# Side-chain swaps in a helical minibinder against a Rhizophagus BTB domain-containing protein

The starting design was a 63-residue minibinder with two helices joined by a short turn. It had no reliable modelled position on its target, a BTB domain-containing protein from Rhizophagus, possibly represented here by a single domain. All structures were computed, and the effects came from interface scores rather than experiment.

Target: MSKQFFPNLSQNYIEILNDDEYYDITIEVGEDPNVKIFRSHMIILYYRSPFLRRTLASNKKNDNGVLSHVKLPNISPDIFQIILKYIYGGVISLNEQEPSKILKVLVAADQLLLQELIDYLQTYLIENKSEWMEQYFELIYQASFQSNSLLELQQYCTSFI

Starting design: MTEEERIRYEELARRAASLLVRMSRLLKKFLRTGDEADKRRPDELNRQFTQAEREIAEIEERN

Here is the predicted structure of the unmutated complex.
Amino acid sequence: MSKQFFPNLSQNYIEILNDDEYYDITIEVGEDPNVKIFRSHMIILYYRSPFLRRTLASNKKNDNGVLSHVKLPNISPDIFQIILKYIYGGVISLNEQEPSKILKVLVAADQLLLQELIDYLQTYLIENKSEWMEQYFELIYQASFQSNSLLELQQYCTSFI
Amino acid sequence: MTEEERIRYEELARRAASLLVRMSRLLKKFLRTGDEADKRRPDELNRQFTQAEREIAEIEERN
């Protein structure tokens, strides 16, 4: 299922994400040997991710904009690519994703404080992947209690106790 | 889409692009200086930008 928060405007921003000429921040994502550098636009990240806003504000020694650099070692590159498309265009495509990958996207969204995405993904998993969630209950239970933001998953899991 | 809606839509898109450019310059100033007074202006422009996006989305929903 695809969710589009900003229809035609979102497509214009996704095209900006693919434009490598005018980036002013690099994001190092993952840990060796699976590291990727993402070229991005500070103005979009600052106003659309509370976590990145705080990270950028704490880096008082920014080097002329183009050289701003952020490390996100706890998110894998393939998960961050999905997150970045959401941040830029408000688009999330879940139809072709395995439920375990959707859970990883949810965990990353929580780390980045993307509340609307957090709420959407929790509802999506509960409503559309309940059989998978029951089969892998212990994994989901442990993940749901990593953060107070995952309240819907926590409540769903406790209903099985 | 009516001719009036098309004209408004294009005006909003240009306004949003202009706001985004101005916001980027002012945000970089704030992040360079660390002065909280420099945060006020780009935050205000972001509110205007968000309103333009909302109006664009309303036009798109009607069409």
């Amino acid at each position: 299922m695809s969710k589009q928060f900003f229809p035609n405007l979102s497509q214009n921003y996704i095209e900006i994400l693919n434009d490598d000429e005018y980036y002013d921040i690099t994001i190092e994502v993952g840990e060796d040997p699976n590291v990727k550098i993402f070229r991005s636009h500070m103005i979009i990240l600052y106003y659309r991710s509370p976590f990145l806003r705080r990270t950028l504000a704490s880096n008082k020694k920014n080097d002329n904009g183009v050289l701003s650099h952020v490390k996100l070692p706890n998110i894998s590159p393939d998960i961050f690519q999905i997150i970045l498309k959401y941040i830029y265009g408000g688009v999330i495509s879940l139809n072709e994703q395995e439920p375990s990958k959707i859970l990883k996207v949810l965990v990353a969204a929580d780390q980045l404080l993307l509340q609307e995405l957090i709420d959407y993904l929790q509802t999506y998993l509960i409503e559309n992947k309940s059989e998978w969630m029951e089969q892998y209950f212990e994994l989901i239970y442990q993940a749901s209690f990593q953060s107070n933001s995952l309240l819907e998953l926590q409540q769903y899991c406790t209903s099985f106790i | 889409m009516t001719e009036e809606e098309r004209i408004r839509y294009e005006e909003l898109a240009r306004r949003a692009a202009s706001l985004l450019v101005r916001m980027s310059r002012l945000l970089k100033k704030f992040l360079r200086t660390g002065d909280e007074a420099d945060k006020r202006r780009p935050d205000e422009l972001n509110r205007q930008f968000t309103q333009a996006e909302r109006e664009i989305a309303e036009i798109e929903e009607r069409n």

Each step altered the working design, the best binder up to that point. Swaps always refer to binder residues.

## The binder's two helices

Step 1 combined L27→P in helix 1 with K39→R in helix 2, neither site having a known contact. The pair was inferior by the score, and the binder remained unplaced. Proline lacks a backbone NH and may have disturbed the helix.

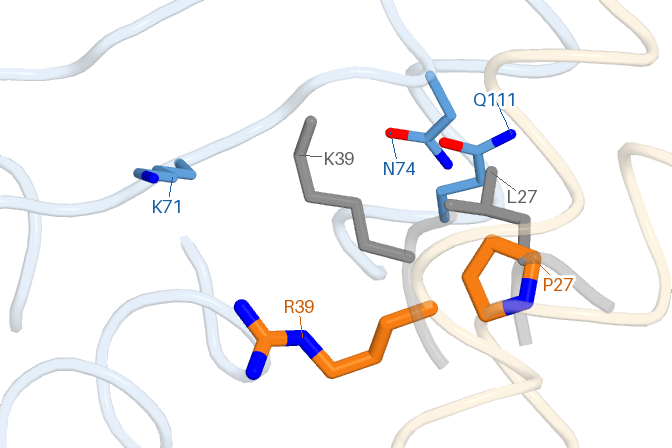
L27→P and K39→R near target K71, N74 and Q111, with the old binder overlaid on the new pose (old side chains gray, new ones orange, target residues blue). Here and below, any dashes link polar atoms that lie close in one sampled model; only those that persist from model to model count as bonds in the text.

Step 2 made D43→L and N46→D, at helix 2 sites without established partners. This was predicted to be harmful. Moving the negative charge along one turn and adding a leucine produced no dependable pose.

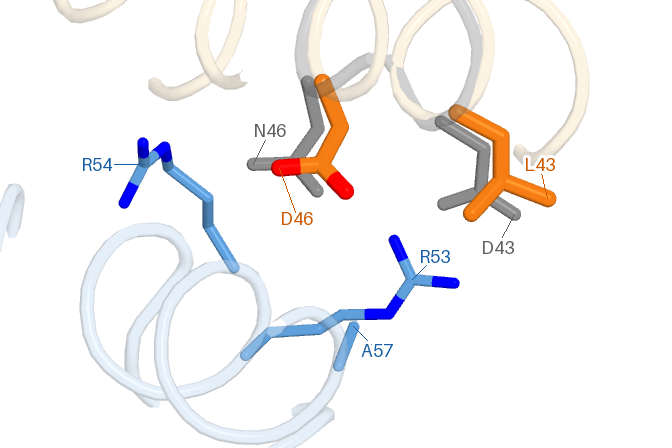
D43→L and N46→D near target R53, R54 and A57, with the old binder overlaid on the new pose.

In step 3, F30→I removed an aromatic ring from helix 1 and N46→K added a positive charge to helix 2. The variant was inferior by the score, with no trustworthy contacts to explain why.

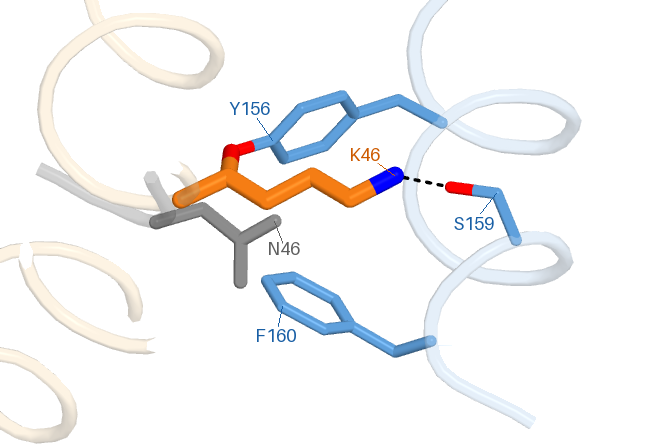
N46→K near target Y156, S159 and F160, with the old binder overlaid on the new pose.

Step 4 changed helix 2 through F49→E and E60→Q, again without known partners. The predicted effect was deleterious and the placement still uncertain. Trading phenylalanine for a charge may have removed useful nonpolar surface.

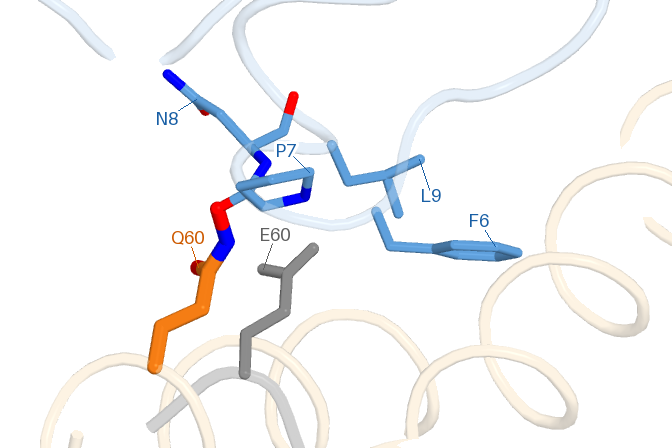
E60→Q beside target F6, P7, N8 and L9.

Step 5 paired L27→I in helix 1 with E53→S in helix 2. By the score it was inferior, and no firm pose emerged. Both new residues favor helices less than the old ones, a possible cost.

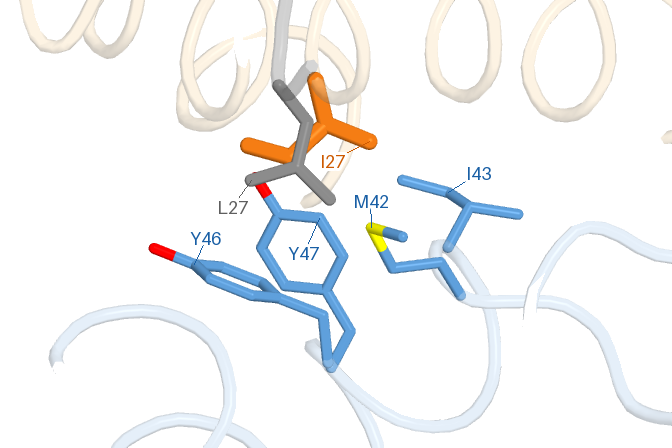
L27→I beside target M42, I43, Y46 and Y47.

Step 6 altered helix 1 with L20→I and K28→L, the latter exchanging a charge for a hydrophobic group. These were predicted to be harmful, and the binder found no definite site.

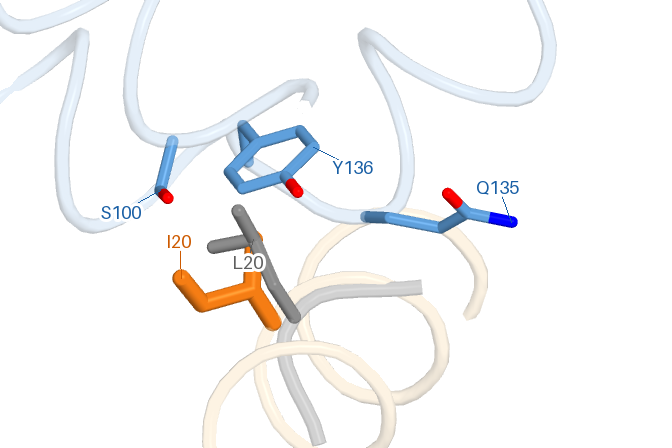
L20→I near target S100, Q135 and Y136, with the old binder overlaid on the new pose.

Step 7 put an aromatic ring on each helix through L27→F and D43→Y. The result was inferior by the score. Added bulk did not settle the binder on the target.

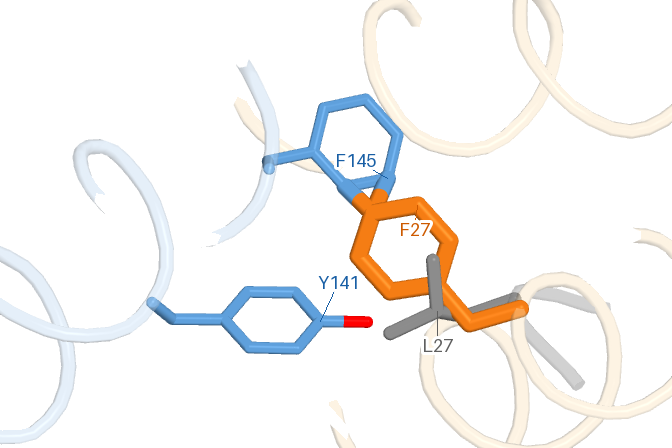
L27→F near target Y141 and F145, with the old binder overlaid on the new pose.

In step 8, L20→Q made a helix 1 site polar, while E60→K reversed a charge late in helix 2. The combination was predicted to be deleterious. With the pose unresolved, neither swap could be tied to a contact.

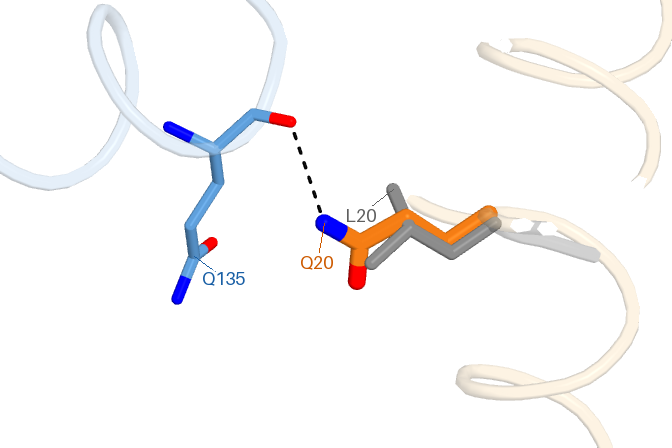
L20→Q near target Q135, with the old binder overlaid on the new pose.

Step 9 changed neighbors at the end of helix 1, L31→F and R32→D. It proved inferior by the score and gave no credible pose. An acid there may oppose the helix dipole.

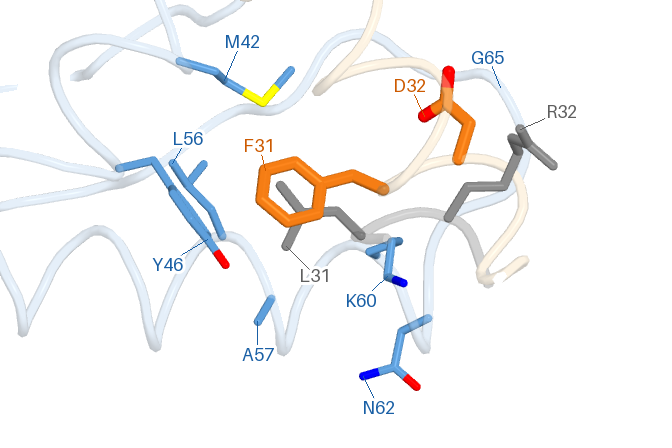
L31→F and R32→D with target M42, Y46, L56, A57 and K60.

Step 10 introduced N46→Y and E53→Q, enlarging one helix 2 side chain and neutralizing another. The prediction was a harmful effect, unexplained because the binder's position stayed uncertain.

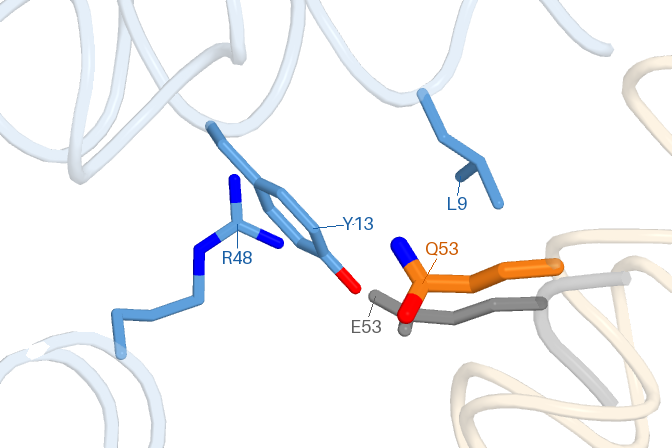
E53→Q beside target L9, Y13 and R48.

Step 11 made helix 2 more acidic with K39→G and N46→E. This variant was inferior by the score and also lacked a reliable pose. Glycine's flexibility may have loosened the helix.

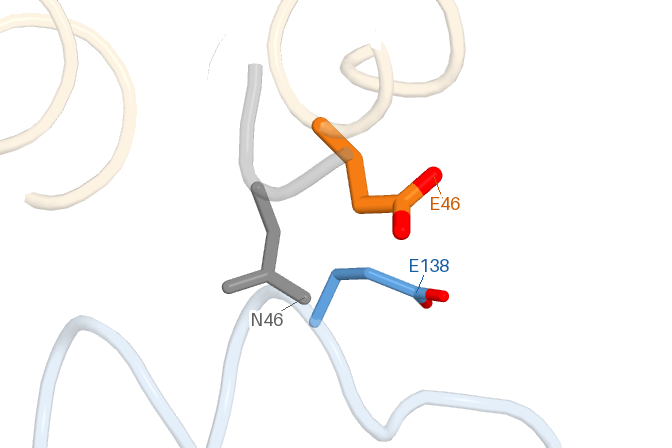
N46→E near target E138, with the old binder overlaid on the new pose.

Step 12 joined L20→I with F30→L, keeping both helix 1 sites hydrophobic. These conservative swaps were predicted to be deleterious, with no clear interface to supply a reason. The starting sequence remained the working design.

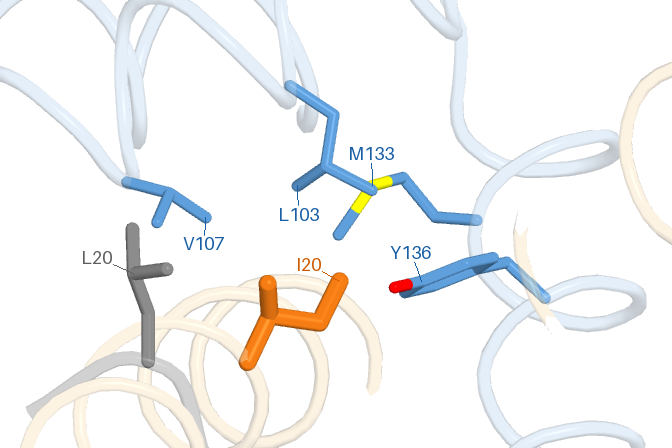
L20→I near target L103, V107, M133 and Y136, with the old binder overlaid on the new pose.

## Positions on either side of the turn

Step 13 combined L31→M, before the turn, with K39→E, after it; neither old residue had a known partner. The variant was superior by the score and became the working design, now with a defined pose. M31 lay against target M42, L56 and K60, and its backbone hydrogen-bonded to that of target K61. E39 only grazed target Y46 and R53. Flexible methionine may have fitted the nonpolar patch, and glutamate may have suited the nearby arginine better than lysine did, but their contributions were not separated.

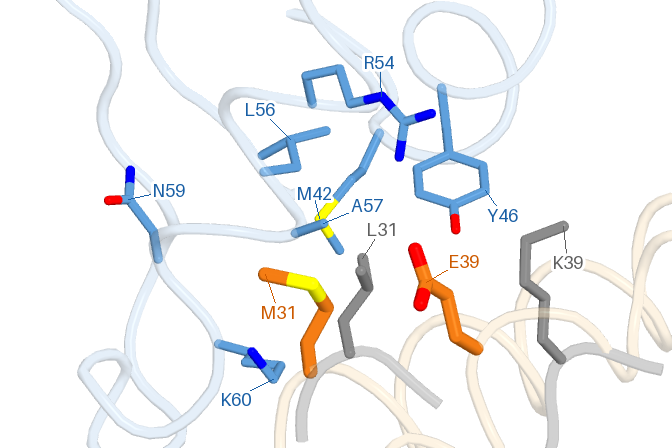
L31→M and K39→E with target M42, Y46, L56, N59 and K60.

## The center of the interface

Step 14 made S24→M and N46→L. Binder S24 had rested on target I43, and binder N46 on target Y47. The pair was predicted to be strongly deleterious, and the defined pose was lost. Methionine may have been too large for serine's space, or leucine a poor substitute for the polar amide.

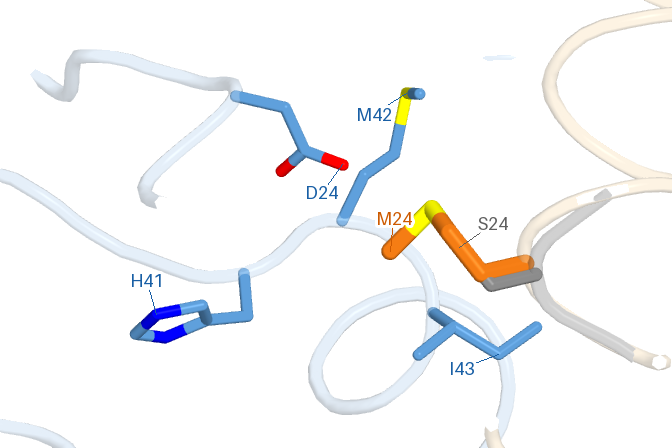
S24→M with target D24, H41, M42 and I43, the variant overlaid on the earlier design's pose.

## The two ends of the interface

Step 15 paired R32→D with I56→W. Binder R32 had brushed target K61, while binder I56, late in helix 2, packed against target L9. The result was inferior by the score. W56 still met target L9, but D32 had no lasting partner. Binder S24 lost target I43, and binder K28 lost its packing and salt bridge with target D24. The swaps may have shifted helix 1 away from these contacts.

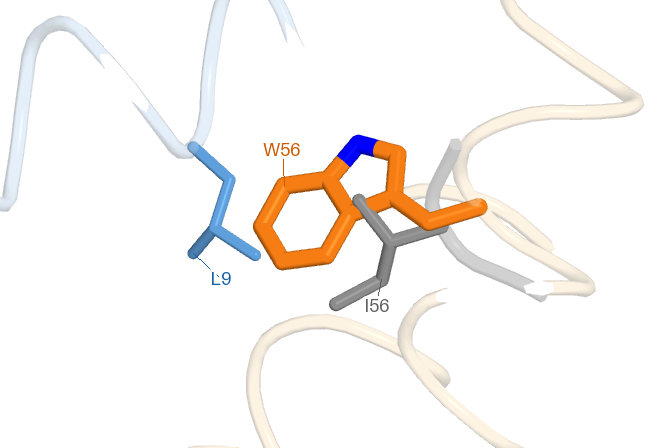
I56→W beside target L9.

Step 16 made I56→L and E60→Y. Besides the contact of I56 with target L9, binder E60 had packed on target F6 and hydrogen-bonded to the backbone of target L9. The pair was predicted to be beneficial and was carried forward. L56 touched target L9 only lightly, Y60 lay against target N8, and binder F49 gained packing on target Y13. The benefit may have come from a reseating of helix 2 that brought those aromatic rings together.

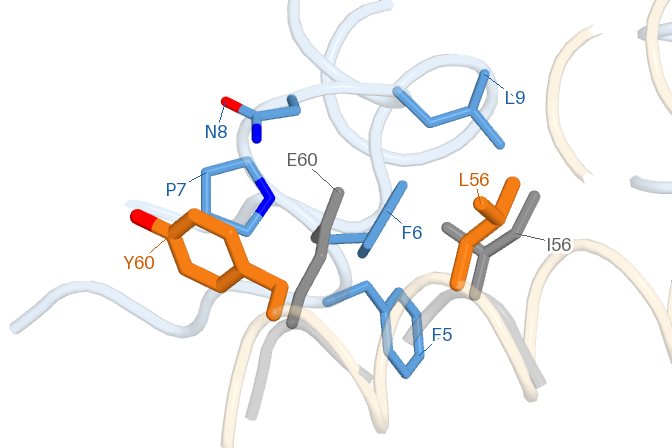
I56→L and E60→Y with target F5, F6, P7, N8 and L9.

Step 17 made the single swap T33→N at the end of helix 1, where threonine had only skimmed target K61. It was predicted to be harmful and was dropped. Asparagine made the same faint contact, so the interface offered no explanation.

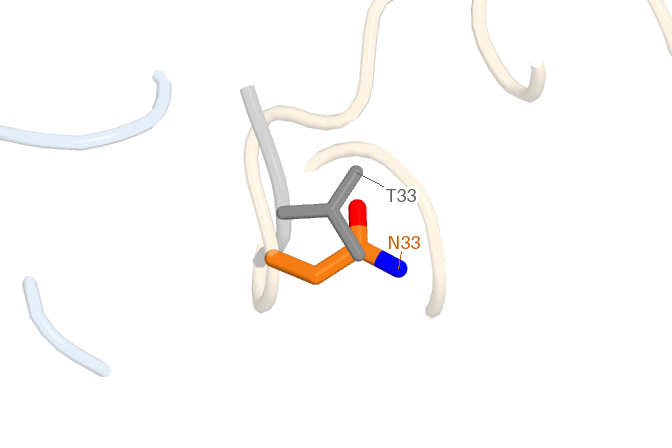
T33→N, with no target residue close enough to be drawn.

## Around target Y46, Y47 and K60

Step 18 introduced P42→L in helix 2. The proline had packed on target Y47 and formed a backbone hydrogen bond to it. Leucine was superior by the score and entered the working design. It kept both interactions and also reached target Y46. Binder E39 exchanged a backbone hydrogen bond to target Y46 for a side-chain one and gained a salt bridge with target R53. Binder R40 no longer sat close to that like-charged arginine, although binder F30 lost target A57. Leucine probably covered the tyrosines better and allowed a more regular helix.

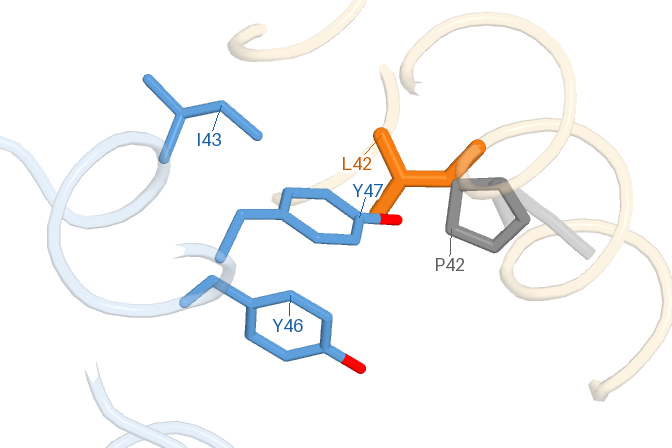
P42→L with target I43, Y46 and Y47.

Step 19 combined F30→Y with Y60→E, restoring the original glutamate. Binder F30 had packed on target K60, whereas binder Y60 by then had no persistent contact. The pair was predicted to be helpful and was kept. Y30 stayed against target K60, and E60 packed on target P7 and N8, hydrogen-bonding to the N8 backbone. Binder L20 gained target I44, and binder E53 gained packing on target P7 and a hydrogen bond to target Y13, while binder M31 lost target N59. Glutamate plausibly suited the exposed backbone better than tyrosine, though neither swap was tested alone.

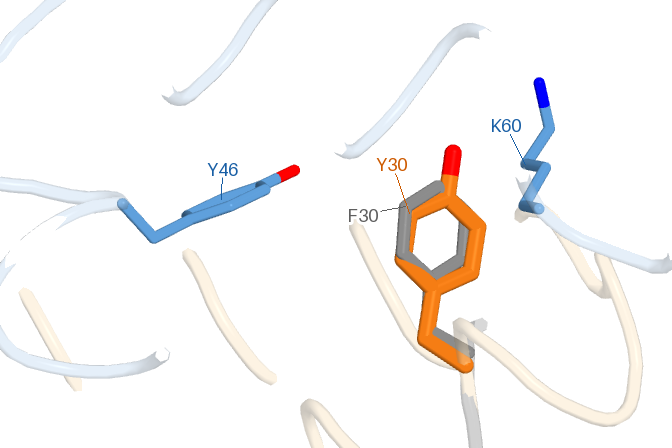
F30→Y beside target Y46 and K60.

## The whole interface

The design from step 19 was the best overall, far superior to the start by the score, with a confidently predicted interface. It carried F30→Y, L31→M, K39→E, P42→L and I56→L.

Final design: MTEEERIRYEELARRAASLLVRMSRLLKKYMRTGDEADERRLDELNRQFTQAERELAEIEERN

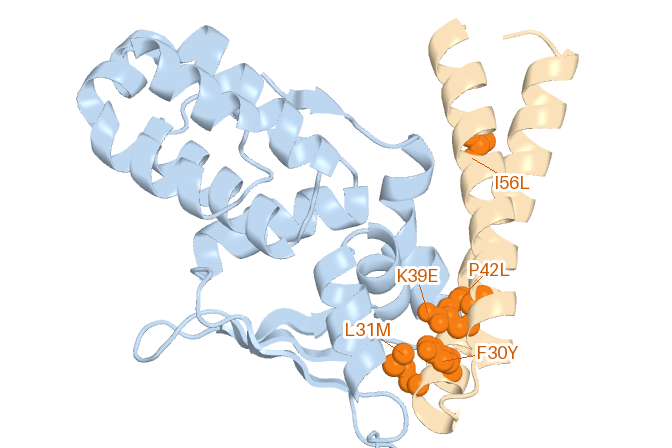
The final complex, with the target pale blue, the binder pale orange and side chains differing from the start as orange spheres.

The predictions favored a hydrophobic center, with binder L20, M23 and L27 on target I43 and its neighbors, and binder L42 on target Y46 and Y47. Small S24 and polar N46 completed this region of the binder. At one end, flexible M31 covered target M42 and L56, and aromatic Y30 lay on target K60. At the other, binder F49 met target Y13, and medium-sized binder L56 met target P7 and L9.

Complementary charges surrounded this center. Binder R25 paired with target D20, and binder K28 with target E21 and D24. Binder acids met target bases: E36 with K60, E39 and D43 with R53, and E53 with R48. Binder E60 accepted a hydrogen bond from the target backbone.

On the binder, the predictions argued against proline at 42, asparagine at 33 and positive charge close to target R53. Larger hydrophobic residues at 24 and 46, and aspartate at 32 with tryptophan at 56, were also disfavored, although that evidence came only from paired swaps.